Side-chain changes in a minibinder against Streptacidiphilus integration host factor

The starting design was an 82-residue minibinder that laid a β-sheet and its loops against integration host factor from Streptacidiphilus, possibly a single domain of that protein. All structures were computed, and every verdict on binding came from a prediction about the interface, with nothing measured.

Target sequence: MDRHFLHKRRPHPGRPDDADAGERARVLAELADGRALADVLDHEHAVVDAMPVRELLEALPGVDKIHAAQLTHALGIAERRTAGGLSDRQRQRLREAFPPPAAA

Starting design: QSEIKEIEYPLNNSNEEWEKIFAKFKEEMEKELGIDYSKVREVARYPNFRALRYEEDGVLYRLSLLKLDGRVILGYYREDLQ

Co-folded model of the target and the binder:
């Protein structure tokens, strides 16, 4: 099943973004609904690798733009660093701050 | 004041760790800024991260505490609201 789609190569004027924009919005909505950031980083590479880490952090419940900036500064993550651009150390620091739901 | 402070704090002392962190943070905020810490609200709570807010007289203070690599980093950010 192709999902589609027929006319992805000539986007209509009412479709400024491809599926990438829709998938980013889905991931942000899932984070806002409580999905663990670590799970997103581990399982959504095709979507989040091009997304700024600050944008992902801003989606977390209770974390606004300033809290996200404080987090990236404290974690040593550049303001425009994308999730795909994270070093192994930066990625591990994010997992430590926002671990997956504990099995208990 | 837009600054991040770093305090080294052992991770294996969970409940005492957070209470000691808050007590020190409260002391610093009250001493230097005259902020009434009883008006500070916790707006995010994660196992290793706390986000707090305090708003007074058109100024918003965003405060953060992050446990990382066996230490705690205190964040303090003042923003003038329009």
């Amino acid at each position: 099943m192709d999902r589609h789609f027929l006319h992805k190569r000539r986007p209509h004027p009412g479709r400024p973004d491809d599926a990438d924009a829709g998938e980013r919005a889905r991931v942000l909505a899932e984070l806002a609904d409580g999905r663990a950031l670590a799970d997103v980083l581990d399982h959504e590479h095709a979507v989040v690798d091009a997304m700024p880490v600050r944008e992902l952090l801003e989606a977390l419940p209770g974390v606004d733009k300033i809290h996200a900036a404080q987090l990236t500064h404290a974690l040593g993550i550049a303001e425009r660093r994308t999730a795909g651009g994270l070093s192994d150390r930066q990625r591990q620091r994010l997992r430590e701050a926002f671990p997956p739901p504990a099995a208990a | 004041q837009s600054e991040i402070k770093e305090i080294e704090y052992p991770l294996n002392n969970s409940n005492e760790e957070w209470e000691k962190i808050f007590a020190k943070f409260k002391e610093e905020m009250e001493k230097e800024l005259g902020i009434d810490y009883s008006k500070v609200r916790e707006v995010a709570r994660y196992p290793n991260f706390r986000a707090l807010r305090y708003e007074e007289d058109g100024v918003l203070y965003r405060l953060s505490l992050l446990k990382l690599d066996g230490r705690v980093i205190l964040g303090y950010y003042r923003e003038d609201l329009q």

The binder's third, fourth and fifth strands lay across the target helix running from I66 to L75. Its second strand and the following loop met the target at P61 and G62 and from E96 to P99, while binder D69 formed salt bridges with target R89 and R93. Each step was compared with the parent sequence, the best design up to that point, and changes were carried forward only where stated.

1. The first step combined A44S, L63I and S64A. Binder A44, on the second strand, rested against target G62; on the fourth, L63 grazed target H67 and Q70, and S64 hydrogen-bonded to Q70. Adding these changes was predicted to weaken binding. S44 gained a hydrogen bond to the G62 backbone, but alanine could not keep the bond to Q70, and the backbone bonds from binder L52 to H67 and binder R62 to Q70 disappeared. Poorer anchoring on the helix probably outweighed the gain.

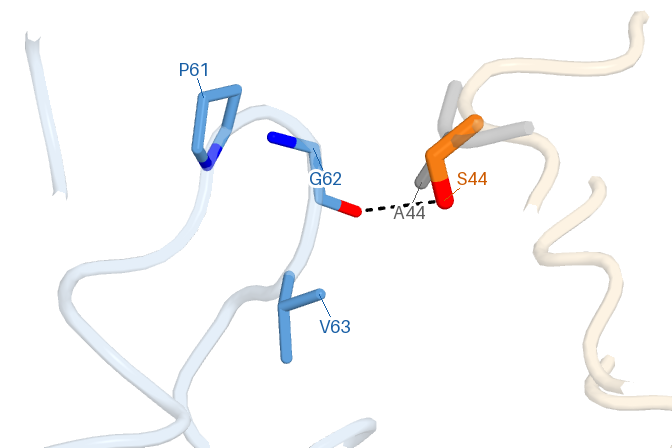
A44S beside target P61, G62 and V63, with the old side chain gray, the new one orange and target residues blue. In every panel, a dashed line is a polar contact in that particular model; a bond that most other predictions lack is treated as absent in the text.

2. A51V, K67E and L68Q came next. Binder A51, on the third strand, met target H67; on the fourth, K67 had no lasting contact and L68 leaned on target L75 and R93. The variant's modelled grip loosened greatly. V51 and Q68 kept the same neighbours, so contacts alone did not explain this, although a polar amide beside L75 may have been a poor substitute for leucine.

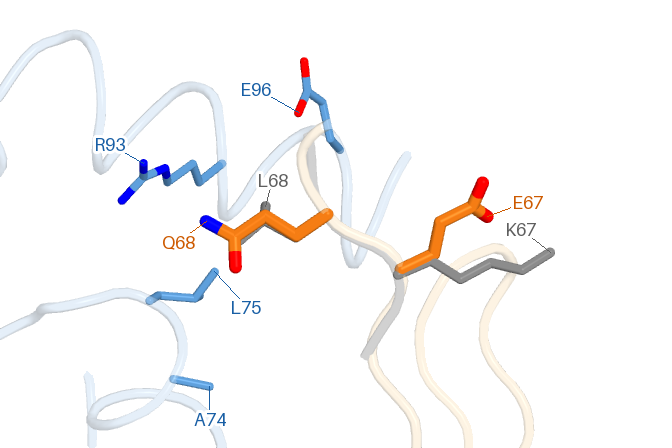
L68Q and K67E, with target A74, L75, R93 and E96.

3. L66P, L68F and E79R altered the fourth and fifth strands. Binder L66 touched target L71 and L75, L68 touched L75 and R93, and E79 had no stable partner. For predicted binding, the combination was detrimental. F68 retained the leucine's neighbours, but P66 lost L75. Proline also lacks a backbone amide hydrogen and may have distorted the strand.

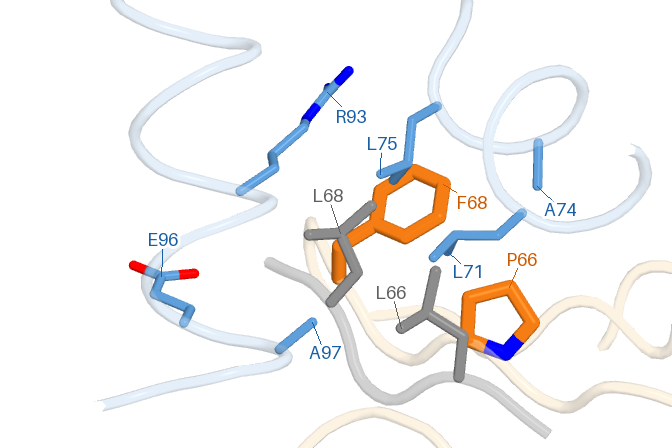
L68F and L66P near target L71, L75 and R93.

4. This step made A51Q, L52F and D69L. Binder A51 lay against target H67, the L52 backbone hydrogen-bonded to that histidine, and D69, in a loop, paired with target R89 and R93. Adding them was expected to make binding far weaker. No reliable bound arrangement emerged. Crowding at position 51 and removal of the charge facing the arginines were both plausible causes.

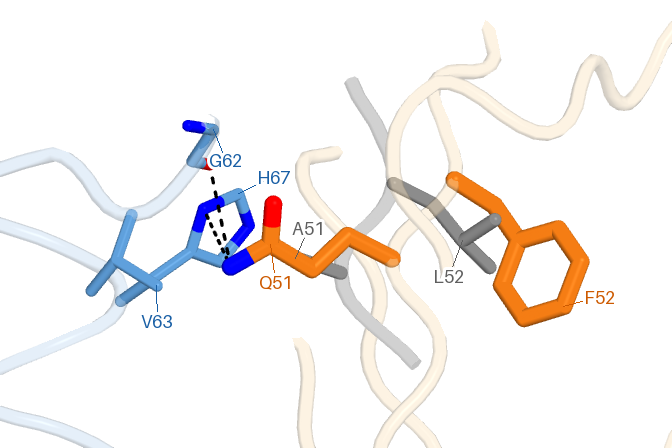
A51Q and L52F, with target G62, V63 and H67.

5. L11Y, A51G and Y76K followed. Binder L11, in a loop, had no regular contact, A51 met target H67, and Y76, on the fifth strand, only brushed target Q70. The computed grip neither tightened nor loosened appreciably. Y11 stayed clear of the target, K76 still brushed Q70, and G51 scarcely reached H67. Position 51 apparently tolerated shrinking better than enlargement.

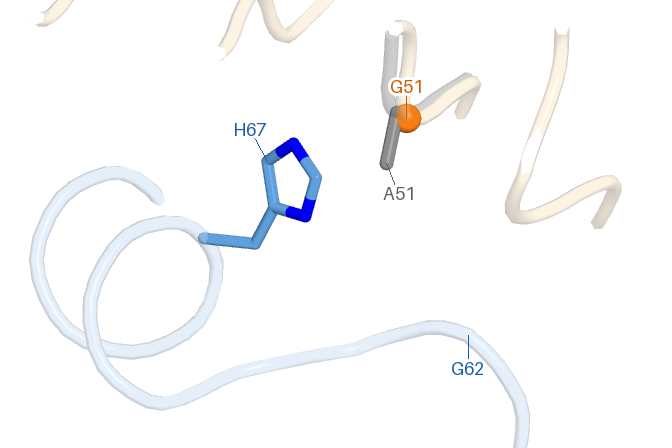
A51G beside target G62 and H67.

6. F49I, made alone, replaced a third-strand ring that sat against target L71 and F98. As far as predicted binding went, it was highly detrimental. Isoleucine reached both residues, but the salt bridge from binder D69 to target R89 was lost. A smaller, β-branched side chain probably filled this hydrophobic site less well than a flat aromatic ring.

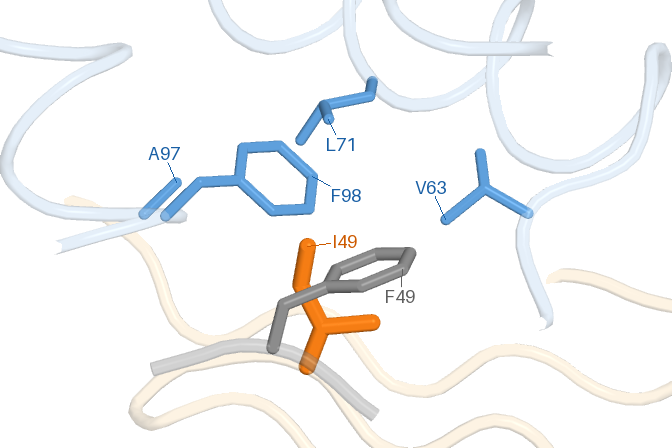
F49I among target V63, L71, A97 and F98.

7. F49W, S64Y and L68Q changed the binder residues that met, respectively, target L71 and F98, Q70, and L75 and R93. Adding them was predicted to make binding weaker. W49 additionally reached target V63 and H67, Y64 traded its hydrogen bond for contact with Q70 and A74, and Q68 left L75 and bonded to target E96. Binder L52 lost its bond to H67, L66 its contact with L71, and D69 its bridge to R89. The larger rings may have pushed the sheet out of place.

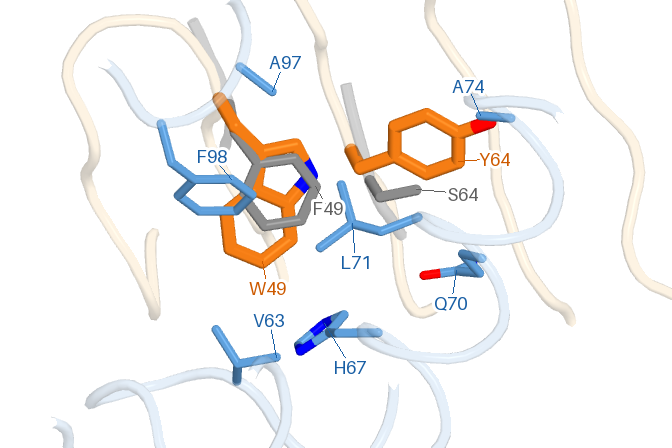
F49W and S64Y, with target V63, H67, Q70, L71, A74 and F98.

8. A44I, P47L and N48W involved the second strand and its following loop. Binder A44 touched target G62, P47 touched target P99, and N48 hydrogen-bonded to the backbone of target E96. The predicted grip loosened sharply. The complex could not be modelled with confidence, leaving the cause uncertain, but each change added bulk close to the target.

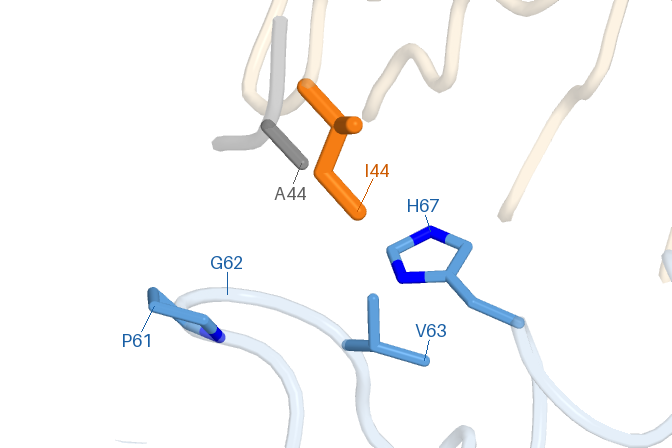
A44I near target P61, G62, V63 and H67.

9. L68K alone replaced the binder leucine lying against target L75 and R93. For computed binding, it was detrimental. Lysine bonded to the backbone of target A74 and stayed beside R93 but lost L75. Binder V43 gained contact with target G62, while I4 lost target Q70. Giving up hydrophobic contact and placing a positive charge near an arginine probably both cost something.

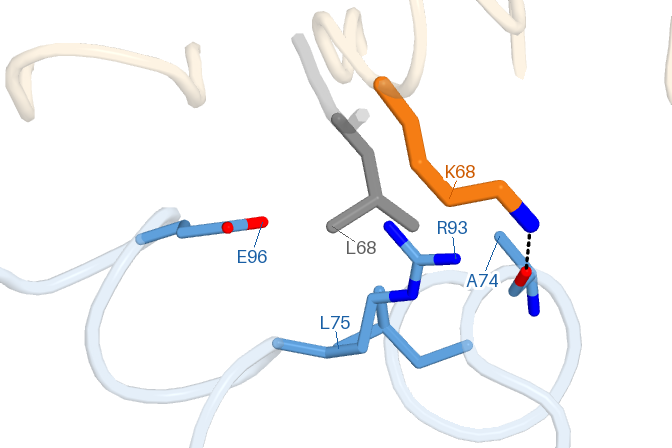
L68K with target A74, L75, R93 and E96.

10. F49L, A51N and L68Y altered the binder's contacts with, respectively, target L71 and F98, H67, and L75 and R93. Adding the three was expected to weaken binding severely. No dependable placement of the binder was found. Blame could not be divided, since each change resembled one in an earlier unfavourable variant.

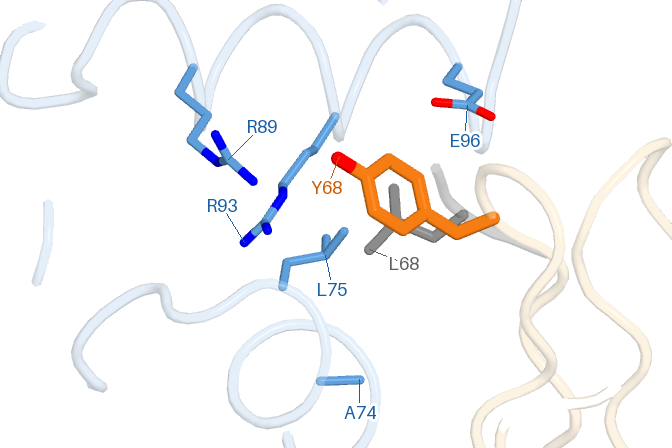
L68Y near target L75, R89 and R93, with the variant laid onto the earlier design's pose.

11. R62T replaced a fourth-strand arginine that formed a salt bridge with target D64, lay against I66 and H67, and bonded through its backbone to Q70. The variant's modelled grip tightened, and it became the parent sequence. Threonine kept everything except the salt bridge. Being short and well suited to a strand, it may have held those contacts with less loss of flexibility.

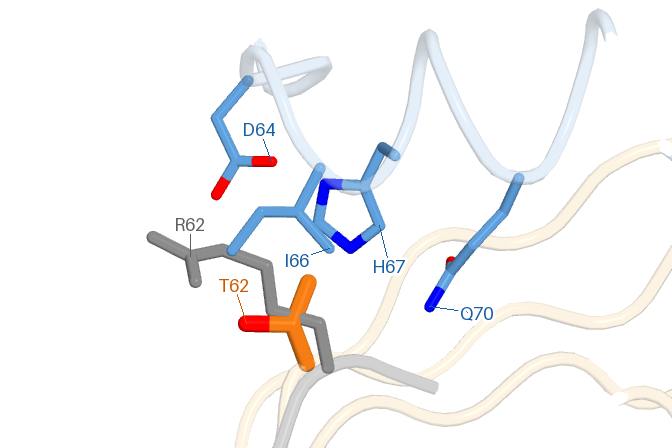
R62T with target D64, I66, H67 and Q70.

12. I4M, E6F and N48H were made together. In the parent sequence, I4 touched target A69 and Q70, first-strand E6 touched target H73 and A74 and bonded to the A74 backbone, and N48 bonded to the target E96 backbone. For predicted binding they were beneficial, and all were carried forward. M4 kept the same partners, F6 lay against Q70 and H73, and H48 met target A97. Binder R71 also no longer sat close to the like-charged target R93. Better packing and reduced repulsion may have offset the lost hydrogen bonds, though no change was isolated.

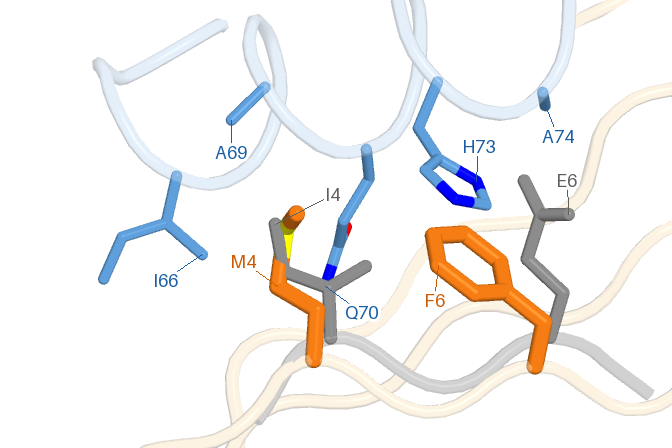
E6F and I4M along target A69, Q70, H73 and A74.

13. A44W replaced the binder alanine facing target G62. Adding it was predicted to make binding much weaker. Tryptophan still touched G62 but found no further partner, and binder R71 again approached target R93. A position so near the target's backbone probably had no room for the ring without shifting the binder.

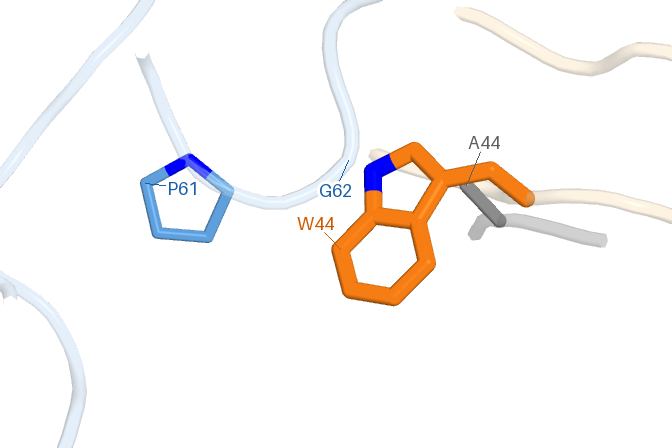
A44W beside target P61 and G62, with the old binder laid onto the new pose.

14. L52T, R53K and I73R came next. On the third strand, the L52 backbone bonded to target H67 and R53 formed a salt bridge with target D64; on the fifth, I73 rested on target A74. The computed grip loosened greatly. All these interactions persisted, and R73 added a hydrogen bond to target H73, so the contacts gave no clear explanation. Replacing hydrophobic residues with polar ones may have harmed packing.

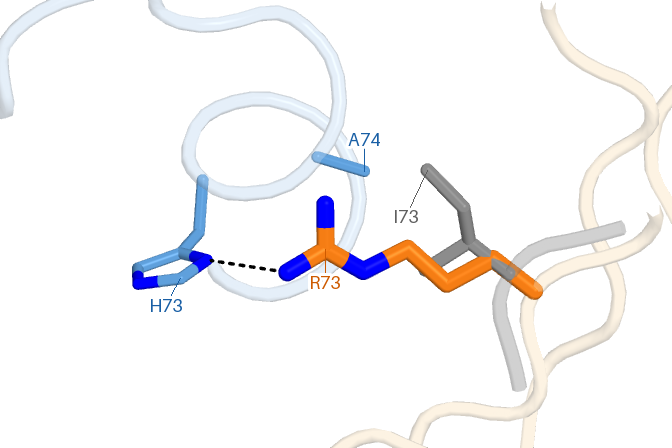
I73R beside target H73 and A74.

15. This step combined P47A, L52F and E79Q. Binder P47 touched target P99, the L52 backbone bonded to target H67, and E79 grazed target I66. For modelled binding the set was beneficial, and it passed into the parent sequence. The old contacts remained, and both A47 and H48 now made backbone-to-backbone hydrogen bonds with target A97. Removing proline frees an amide hydrogen and relaxes a loop, which made P47A a plausible but unproven source of the gain.

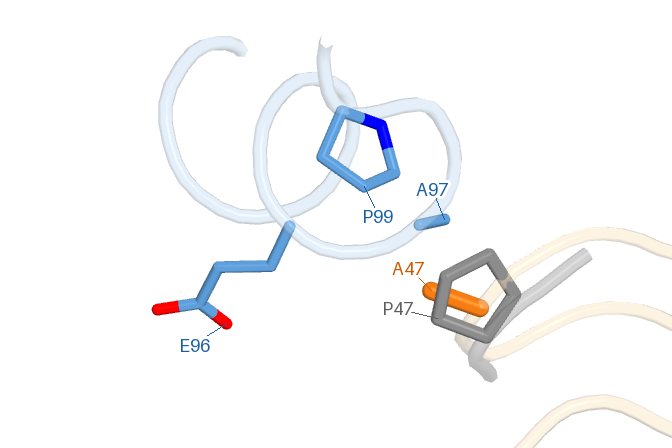
P47A with target E96, A97 and P99.

16. F6M, A44G and H48N followed. Binder F6 lay against target Q70 and H73, A44 against target G62, and H48 against target E96 and A97, bonding to the A97 backbone. Adding these changes was expected to make binding weaker. M6 lost H73, G44 hardly reached the target, and binder Y46 gained target V63. N48 bonded to the E96 backbone, but the loop's backbone bonds to A97 vanished. Losing these and the ring at position 6 offered the likeliest explanation.

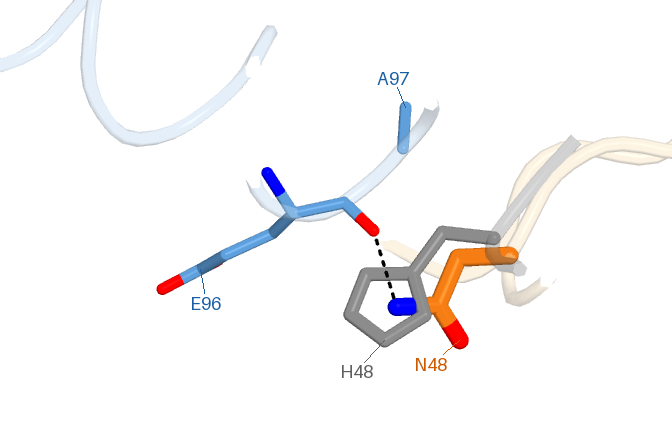
H48N beside target E96 and A97.

17. R53K was tested alone, at the binder arginine paired with target D64. The predicted grip was essentially unchanged. Lysine kept the salt bridge and also touched target H67, suggesting that either positive residue served. This pointed to L52T or I73R as the likelier trouble in step 14.

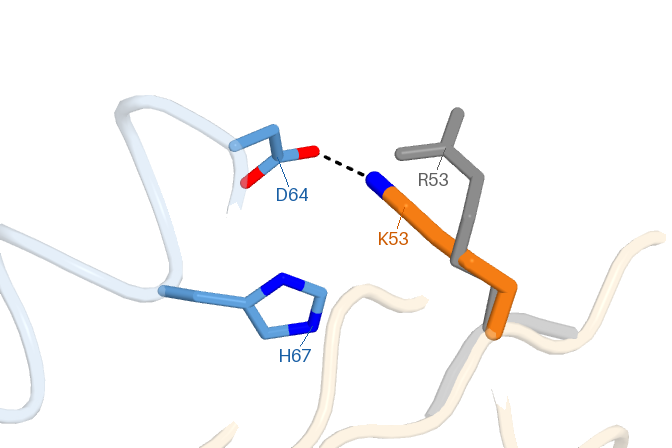
R53K with target D64 and H67.

18. K5R changed a first-strand lysine with no persistent target contact. As far as computed binding went, it was neutral. Arginine likewise stayed clear of the target, and preserving the charge presumably left little to alter.

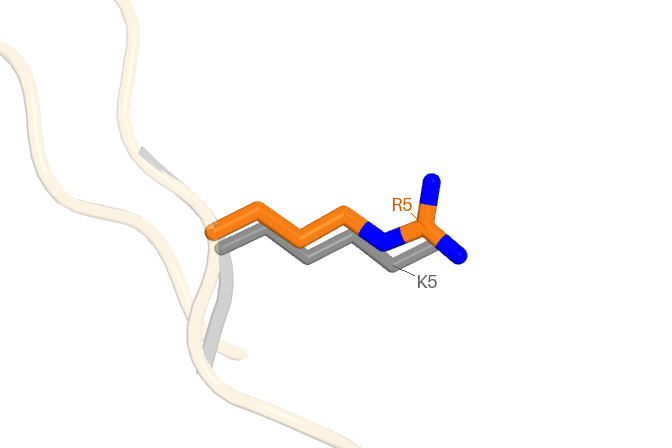
K5R, with no target residue near enough to be drawn.

19. E27K, A44G and Y77F were combined. Binder E27, in the first helix, had no lasting contact, A44 met target G62, and fifth-strand Y77 met target I66. Adding them was predicted to leave binding about the same. K27 made no stable contact, and F77 kept I66, suggesting that the hydroxyl was dispensable. G44 only skimmed target P61 and G62, but binder V43 and Y46 gained target G62 and V63, respectively, perhaps compensating.

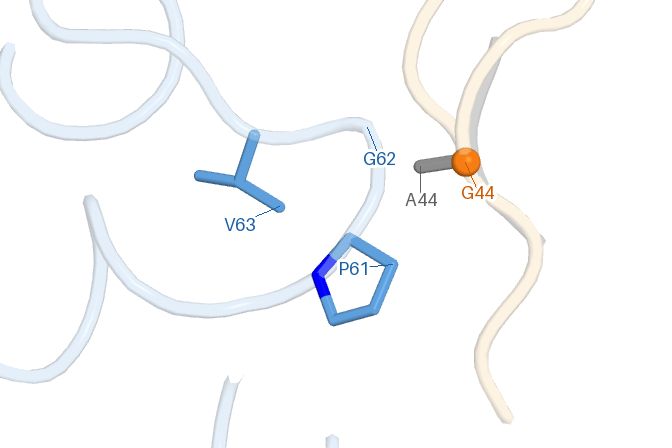
A44G near target P61, G62 and V63.

The best design was the product of step 15, carrying I4M, E6F, P47A, N48H, L52F, R62T and E79Q. Its interface was modelled with confidence, and its predicted binding was far better than that of the starting design.

Final design: QSEMKFIEYPLNNSNEEWEKIFAKFKEEMEKELGIDYSKVREVARYAHFRAFRYEEDGVLYTLSLLKLDGRVILGYYRQDLQ

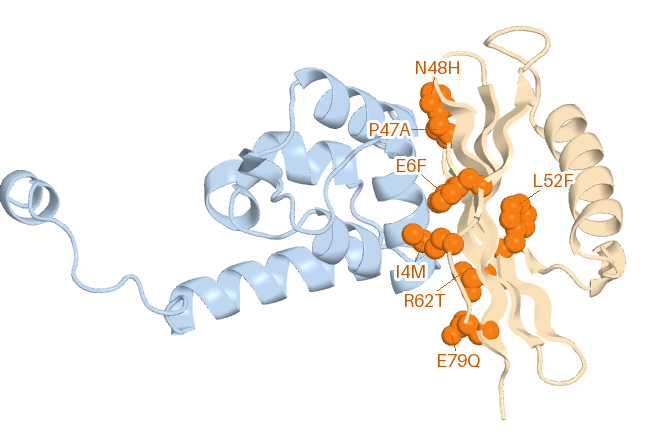
The final complex, with the target pale blue, the binder pale orange and side chains that differ from the start as orange spheres.

The predictions favoured a sheet that covered the target's L71, L75 and F98 with hydrophobic side chains: phenylalanine at binder position 49 and leucine at 66 and 68. Every variant altering these fared worse, although only F49I and L68K were tested alone. Position 44, facing target G62, suited alanine or glycine, as did position 51, facing target H67, on less direct evidence.

Along the target helix, the predictions favoured threonine over arginine at binder position 62, and the best design had methionine at 4, phenylalanine at 6, serine at 64, isoleucine at 73 and a ring at 77. Its backbone bonded to target H67 and Q70, and its A47–H48 loop to target A97. It also set a positive residue at 53 against target D64 and aspartate at 69 against target R93. The predictions argued against bulk at 44 and 51, proline at 66, positive charge near target R93, and new hydrogen bonds bought at the expense of close hydrophobic fit around target L71 and L75.